# Editing a minibinder against a DUF1311 domain-containing protein

The target is a DUF1311 domain-containing protein from *Massilia atriviolacea*.

Target sequence: MNVPAMKYLLLSIALFAGAAARAEPPMSESMIRAVATKMGTTPAEVRRRIGADRCERVVDEMIGCSTVYLRANEIRMEEQLARAQQRLPDAKEREKLDRAQQAWIAFRDASCAYQERAHAGRTAYPLMETACQSLMTEERTRTLRGYADCRSQGC

Starting binder sequence: MTRLERRERVLDYLRDEYAPKLGTKKAAEKAIEGLDELVETVRRNPSMPSEAYWKAIFRVLRRAERA

The two are predicted to dock like this:
Amino acid sequence: MNVPAMKYLLLSIALFAGAAARAEPPMSESMIRAVATKMGTTPAEVRRRIGADRCERVVDEMIGCSTVYLRANEIRMEEQLARAQQRLPDAKEREKLDRAQQAWIAFRDASCAYQERAHAGRTAYPLMETACQSLMTEERTRTLRGYADCRSQGC
Amino acid sequence: MTRLERRERVLDYLRDEYAPKLGTKKAAEKAIEGLDELVETVRRNPSMPSEAYWKAIFRVLRRAERA
Repeated sequence: MNVPAMKYLLLSIALFAGAAARAEPPMSESMIRAVATKMGTTPAEVRRRIGADRCERVVDEMIGCSTVYLRANEIRMEEQLARAQQRLPDAKEREKLDRAQQAWIAFRDASCAYQERAHAGRTAYPLMETACQSLMTEERTRTLRGYADCRSQGC
Repeated sequence: MTRLERRERVLDYLRDEYAPKLGTKKAAEKAIEGLDELVETVRRNPSMPSEAYWKAIFRVLRRAERA
């Protein structure tokens, strides 16, 4: 076994690693536009906030970055809510789901403010609150997807 | 400044300036321990997405307050 075989092995590993190694998770252009709309800003500003050079430099920029990811999670949740409502034939049932969702949003916000209260008034508090909301929103999205995917009347 | 150097500077700030002032000594000690572990994690995972990174910070600090 000599040096030329080692060169081919290293090249092959680099090609596979390069093909699989995206440094940042891709946010689709359609999601970037949707987040910008939801936040009342531009797609360029959304891209700026989630750039690695901005999202990892200081805690304050991490707060701006994490807010973008929270809005993306909320859009994903809203997509599952819409799917769940489309499967309900009765307007009264759709209205009940809408009320449950509105109550859940209020609960999320209050719950995260309470859970992260030890950080209130300190530099990491907005990050703690935003991350709490983001994780709760991911959980709610799974529940709503279950409603949307349900094949029975009792979902 | 490299991505790792930026991440380490934020974690150093949290470890040295932020965590010692948590509400209890136990929470401060647990937060410092978790932040030290997170430094090693980011060193081993240079392609860690930014979202995973700031979520890891959150989990360290939350877990420390619940200890």

All structures here are computed, and every change in binding is a prediction rather than a measurement.

## The binder's loop and helix 3

The first trial makes the binder edits Leu22Ile/Ile57Tyr. All told, the variant is predicted to bind far more weakly than the starting design. Originally, loop residue Leu22 only grazes the target's His119 and Arg122, while Ile57 in helix 3 rests on the target's Met62. The variant has no reliable modelled pose, so crowding by the larger tyrosine is only a conjecture. The starting binder remains the working design.

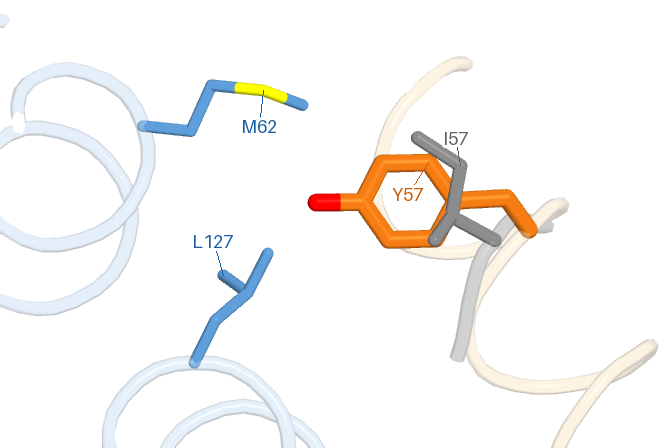
Ile57Tyr near target Met62 and Leu127, with the old side chain gray, the new one orange and target residues blue. Throughout, dashed lines are the polar contacts of just the one model drawn; the text goes by what most predictions agree on, which may be fewer bonds.

The Arg62Phe variant is expected to bind less strongly and is set aside. In helix 3, the binder's Arg62 hydrogen-bonds to target Gln115 and forms a salt bridge with target Glu116. Phenylalanine can do neither and merely brushes these residues and Met128, which probably explains the decline. Binder Val10 also loses contact with target Met62.

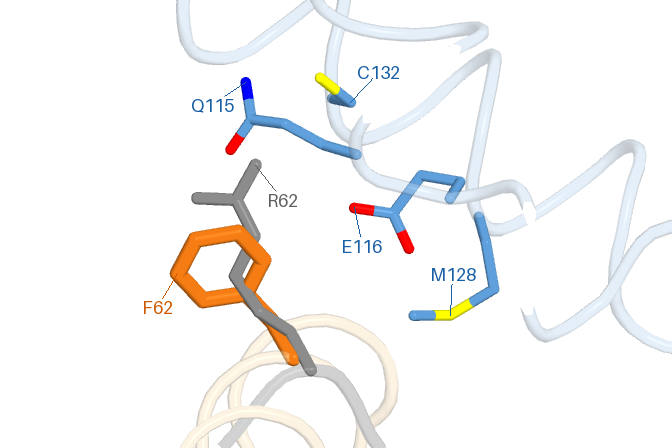
Arg62Phe with target Gln115, Glu116, Met128 and Cys132.

With Arg59Phe introduced, predicted affinity rises sharply, and the variant becomes the working design. Arg59, in helix 3, hardly reaches target Leu135, whereas phenylalanine lies against both Leu135 and the target's Phe16. A nonpolar ring appears to suit these hydrophobic neighbors better than a charged group does. Binder Pro49, Ala52 and Trp54 also gain contacts with target Ala20, Phe16 and Met62, respectively.

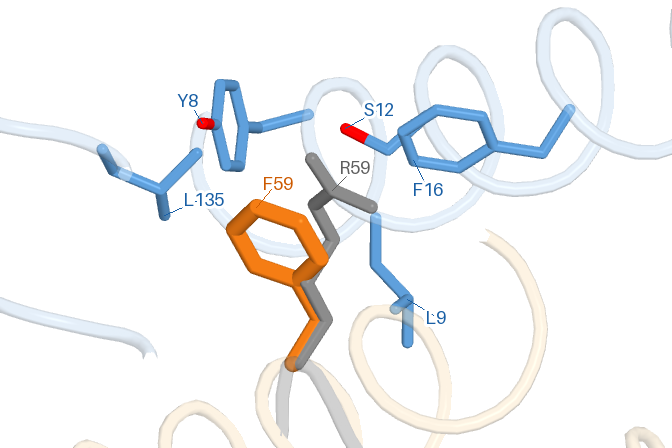
Arg59Phe with target Tyr8, Leu9, Ser12, Phe16 and Leu135, the old binder superimposed on the new pose.

## Helices 1 and 3 around the target's Glu56

The computed verdict on Arg7His/Pro49Tyr is greatly reduced binding, so both edits are dropped. In helix 1, Arg7 forms a salt bridge with target Glu56; histidine, usually uncharged, offers a hydrogen bond instead. In the loop, Pro49 touches target Ala20, while tyrosine moves to Ala21 and Glu24. Losing the charge pair or proline's rigidity could be responsible, and new salt bridges from binder Arg6 and Arg66 do not compensate.

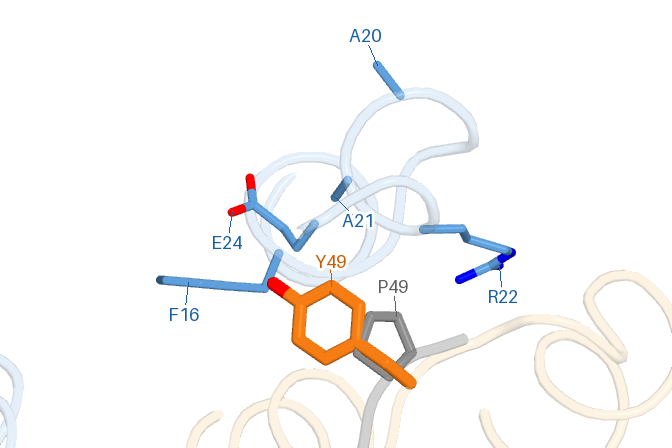
Pro49Tyr with target Phe16, Ala20, Ala21, Arg22 and Glu24.

For Tyr53Glu/Phe59Met, predicted affinity is far below that of the working design, which stands. Both edits remove rings from helix 3: Tyr53 lies against target Glu56 and Met62, and Phe59 against target Phe16 and Leu135. No dependable pose emerges. A glutamate beside Glu56 might be repelled, but its effect cannot be separated from that of the methionine.

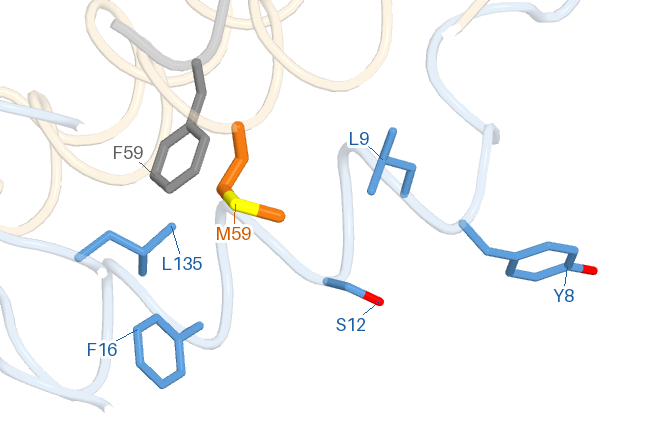
Phe59Met with target Tyr8, Leu9, Ser12, Phe16 and Leu135.

When Arg3Tyr/Ile57Val is assessed, its modelled binding is much weaker, and it is discarded. Arg3, in helix 1, makes another salt bridge to target Glu56; tyrosine keeps the contact but lacks the charge. Valine at 57 still touches target Met62, as isoleucine does. The missing salt bridge is the more visible loss, although the smaller valine may also fit less snugly.

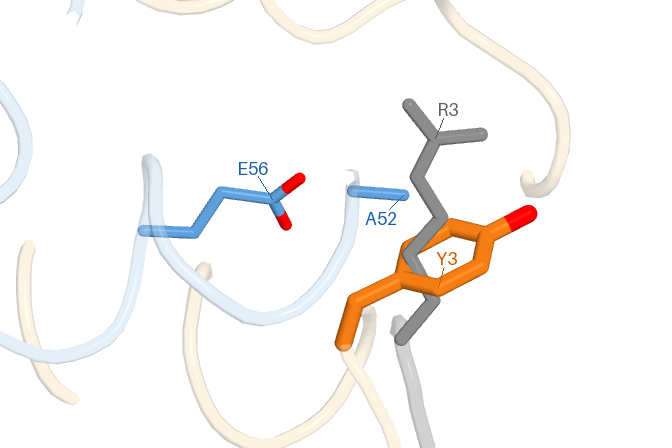
Arg3Tyr with target Ala52 and Glu56.

Overall, the Arg7Ile/Lys55Met variant is predicted to bind far more weakly and is not kept. Isoleucine still touches target Glu56 but cannot form Arg7's salt bridge. In helix 3, Lys55 pairs with target Glu138 and touches Phe16, whereas methionine settles on target Ala131 and Leu135. The new nonpolar contacts seem a poor exchange for the charge pairs, though neither edit is tested alone.

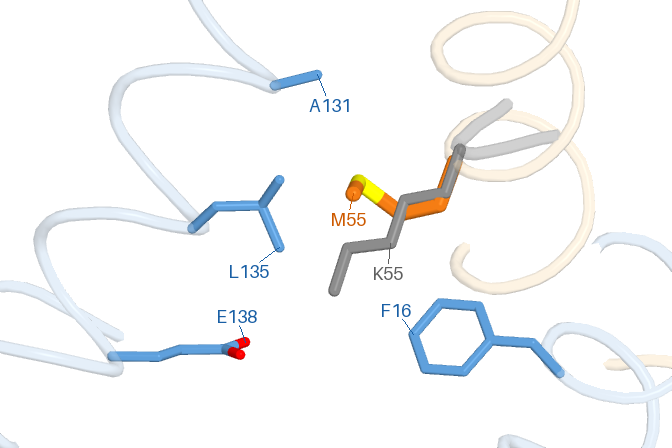
Lys55Met with target Phe16, Ala131, Leu135 and Glu138.

The Arg3Phe/Glu65His variant is expected to bind much less strongly, leaving the working design as it is. Phenylalanine gives up Arg3's salt bridge with target Glu56 and touches Ala52 instead. Near the end of helix 3, Glu65 contacts target Ala118 and His119, and histidine retains only Ala118. Together with Arg3Tyr, this suggests that position 3 benefits from positive charge, although a second edit accompanies each ring.

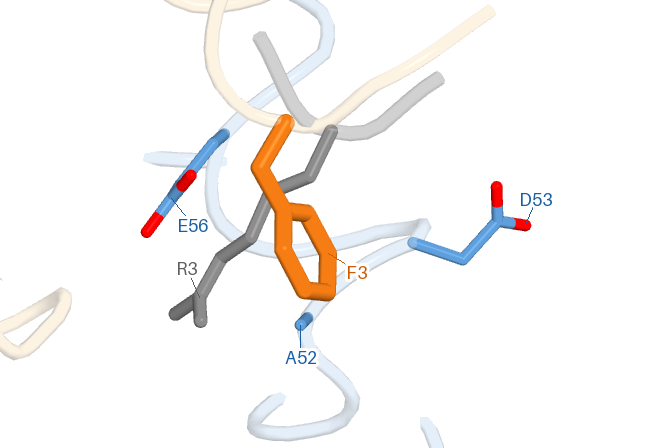
Arg3Phe with target Ala52, Asp53 and Glu56.

## The target-facing side of helix 3

With Glu51Gln/Arg63His in place, predicted affinity holds about steady, and the edits are not adopted. Glutamine preserves Glu51's contact with target Tyr69 and removes a negative charge near target Glu138. Arg63 scarcely meets target Ala5 and Leu9, while histidine lies against the target's Met1 and Met6. Any benefit may be offset as binder Pro49 and Ala52 lose their contacts with target Ala20 and Phe16.

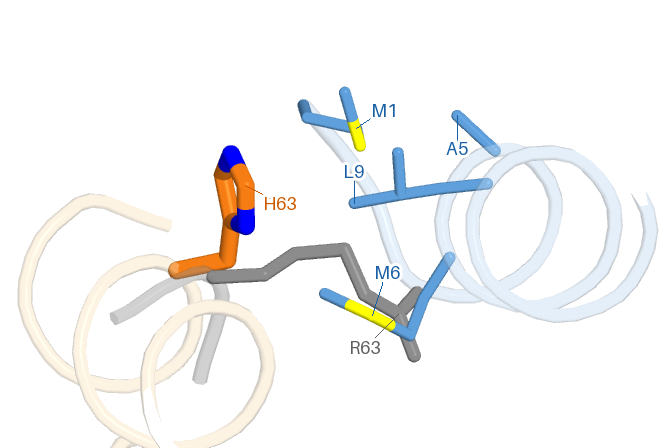
Arg63His with target Met1, Ala5, Met6 and Leu9.

The computed verdict on Arg7Lys/Phe58Tyr is improved binding, and both edits join Arg59Phe in the working design. Lysine preserves the salt bridge to target Glu56. Tyrosine keeps phenylalanine's packing against target Glu116, Met128, Ala131, Cys132 and Leu135, and adds hydrogen bonds to Gln115 and Glu116, while binder Arg62 loses its salt bridge to Glu116. A hydroxyl reaching the polar rim of a hydrophobic patch is a plausible source of the gain, but the lysine may contribute.

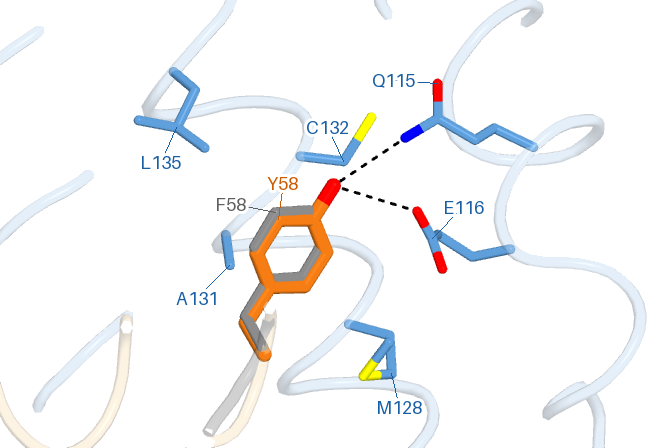
Phe58Tyr with target Gln115, Glu116, Met128, Ala131, Cys132 and Leu135.

For Leu22Trp/Trp54Asn, predicted affinity is greatly diminished, so the working design stands. Tryptophan at 22 packs against and hydrogen-bonds to target His119, which leucine only skims. Trp54, however, spans target Met62, Ser66, Tyr69, Leu127 and Ala131, and the small, polar asparagine makes only glancing contact with Cys55, Met62 and Ser66. Uncovering this largely nonpolar surface probably outweighs any gain at the loop.

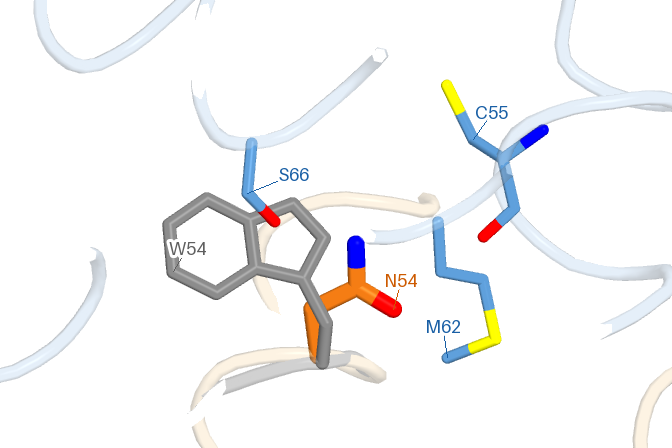
Trp54Asn with target Cys55, Met62 and Ser66, the old binder superimposed on the new pose.

## The loop at position 21 and sites along helix 3

Assessed next, Lys21Ser/Arg66Leu has about the same modelled binding as the working design and is not carried forward. The hydrogen bond from binder position 21 to target Arg122 involves the backbone, so serine preserves it. Leucine at the end of helix 3 loses Arg66's contact with target Gln115, apparently at little cost.

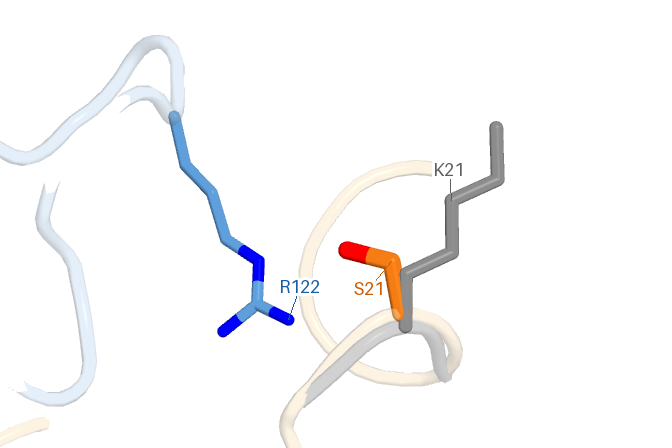
Lys21Ser with target Arg122, the old binder superimposed on the new pose.

On balance, Arg66Tyr is predicted to bind essentially no differently, and arginine is retained. Tyrosine, like leucine, finds no lasting contact in place of the one with target Gln115, while binder Arg62 regains its salt bridge to target Glu116. This lone edit supports the inference that position 66 contributes little.

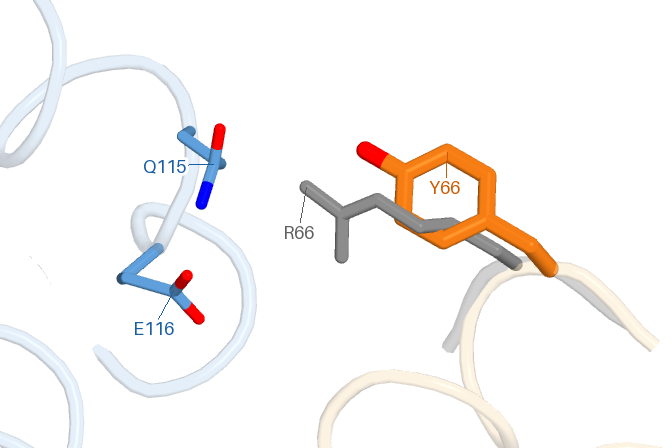
Arg66Tyr with target Gln115 and Glu116.

The Lys21Glu/Trp54Phe variant is expected to bind about as strongly, and the working design is unchanged. The backbone hydrogen bond to target Arg122 survives the charge reversal at 21. Phenylalanine covers much of tryptophan's footprint, keeping target Met62, Ser66, Tyr69 and Leu127 and exchanging Ala131 for Cys55. Set beside the asparagine variant, this suggests that position 54 needs a large nonpolar ring, though not necessarily tryptophan.

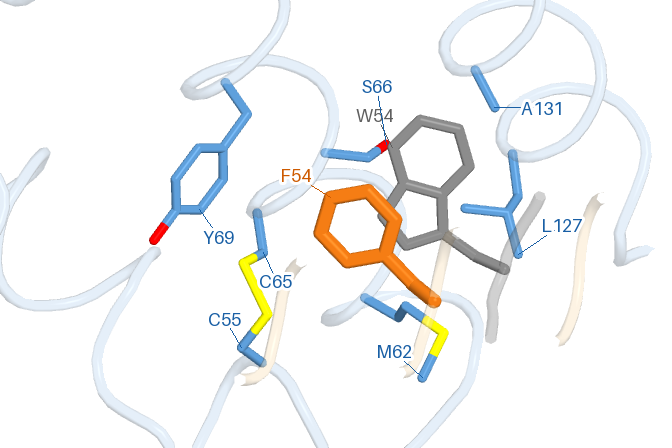
Trp54Phe with target Cys55, Met62, Cys65, Ser66, Tyr69, Leu127 and Ala131.

With Tyr58Leu introduced, predicted affinity falls steeply, so tyrosine stays. Leucine still touches target Glu116, Met128, Ala131 and Cys132, but it loses Leu135 and the hydrogen bonds to Gln115 and Glu116. Binder Trp54 also shifts from target Met62 to Cys55 and Cys65. This single edit shows that position 58 matters in the model, probably through both the ring's reach and its hydroxyl.

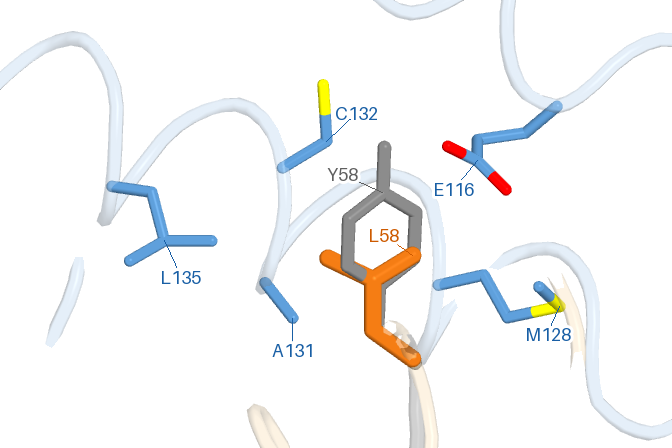
Tyr58Leu with target Glu116, Met128, Ala131, Cys132 and Leu135, the old binder superimposed on the new pose.

The computed verdict on Lys21Ile/Tyr58Arg is reduced binding, and neither edit is kept. Isoleucine maintains the backbone hydrogen bond to target Arg122. Arginine hydrogen-bonds to target Gln115, forms a salt bridge with Glu116 and retains most of tyrosine's packing but, like leucine, misses Leu135. Since position 21 tolerates other replacements, the lost ring is the likelier cause. Arginine's polar contacts may explain why the decline is smaller than with leucine.

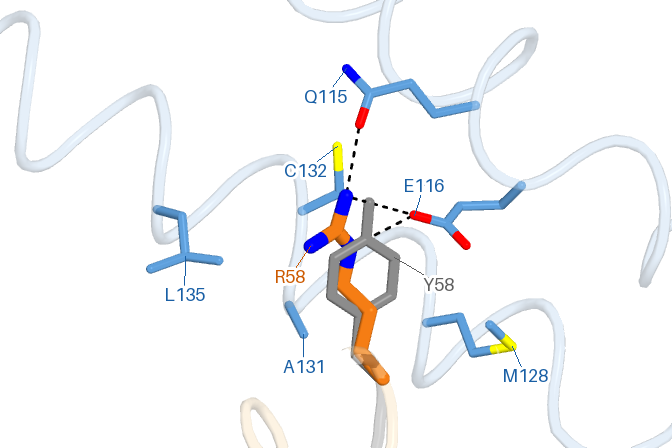
Tyr58Arg with target Gln115, Glu116, Met128, Ala131, Cys132 and Leu135, the old binder superimposed on the new pose.

## The complete interface

The best design carries Arg7Lys/Phe58Tyr/Arg59Phe. It is predicted to bind far more strongly than the starting binder, and its interface is modelled with confidence.

Final binder sequence: MTRLERKERVLDYLRDEYAPKLGTKKAAEKAIEGLDELVETVRRNPSMPSEAYWKAIYFVLRRAERA

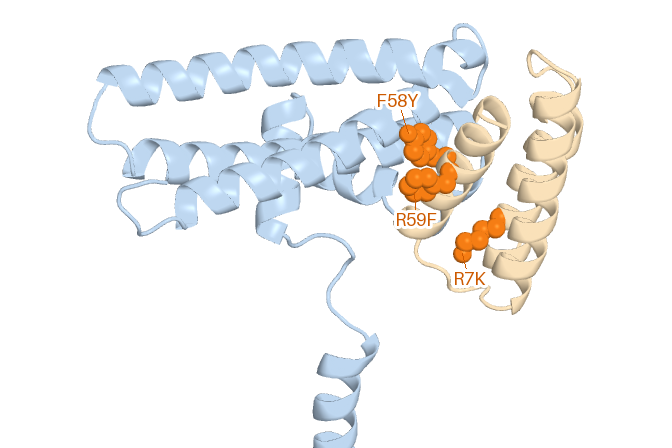
The final complex, with the target pale blue, the binder pale orange and the side chains that differ from the start as orange spheres.

## What the target wants from a binder

The predictions favor aromatic side chains along binder helix 3. Position 54 suits tryptophan or phenylalanine over the target surface around Met62, Tyr69 and Leu127. Position 58 suits tyrosine, which covers target Met128 through Leu135 while hydrogen-bonding to Gln115 and Glu116. Position 59 suits phenylalanine against target Leu135; its earlier contact with Phe16 is absent from the final model.

Positive charges at binder positions 3 and 7, facing target Glu56, and at 55, facing Glu138, appear worth keeping, as do Tyr53 and Ile57 against target Met62. That evidence comes from paired edits and is less certain. Binder positions 21 and 66 seem tolerant of substitution.

The predictions argue against a small polar residue at 54, leucine or arginine at 58, and exchanging salt bridges for nonpolar contacts. An aromatic ring appears to help where it meets hydrophobic target surface, but not where it displaces polar pairing, as at position 62 in the starting binder.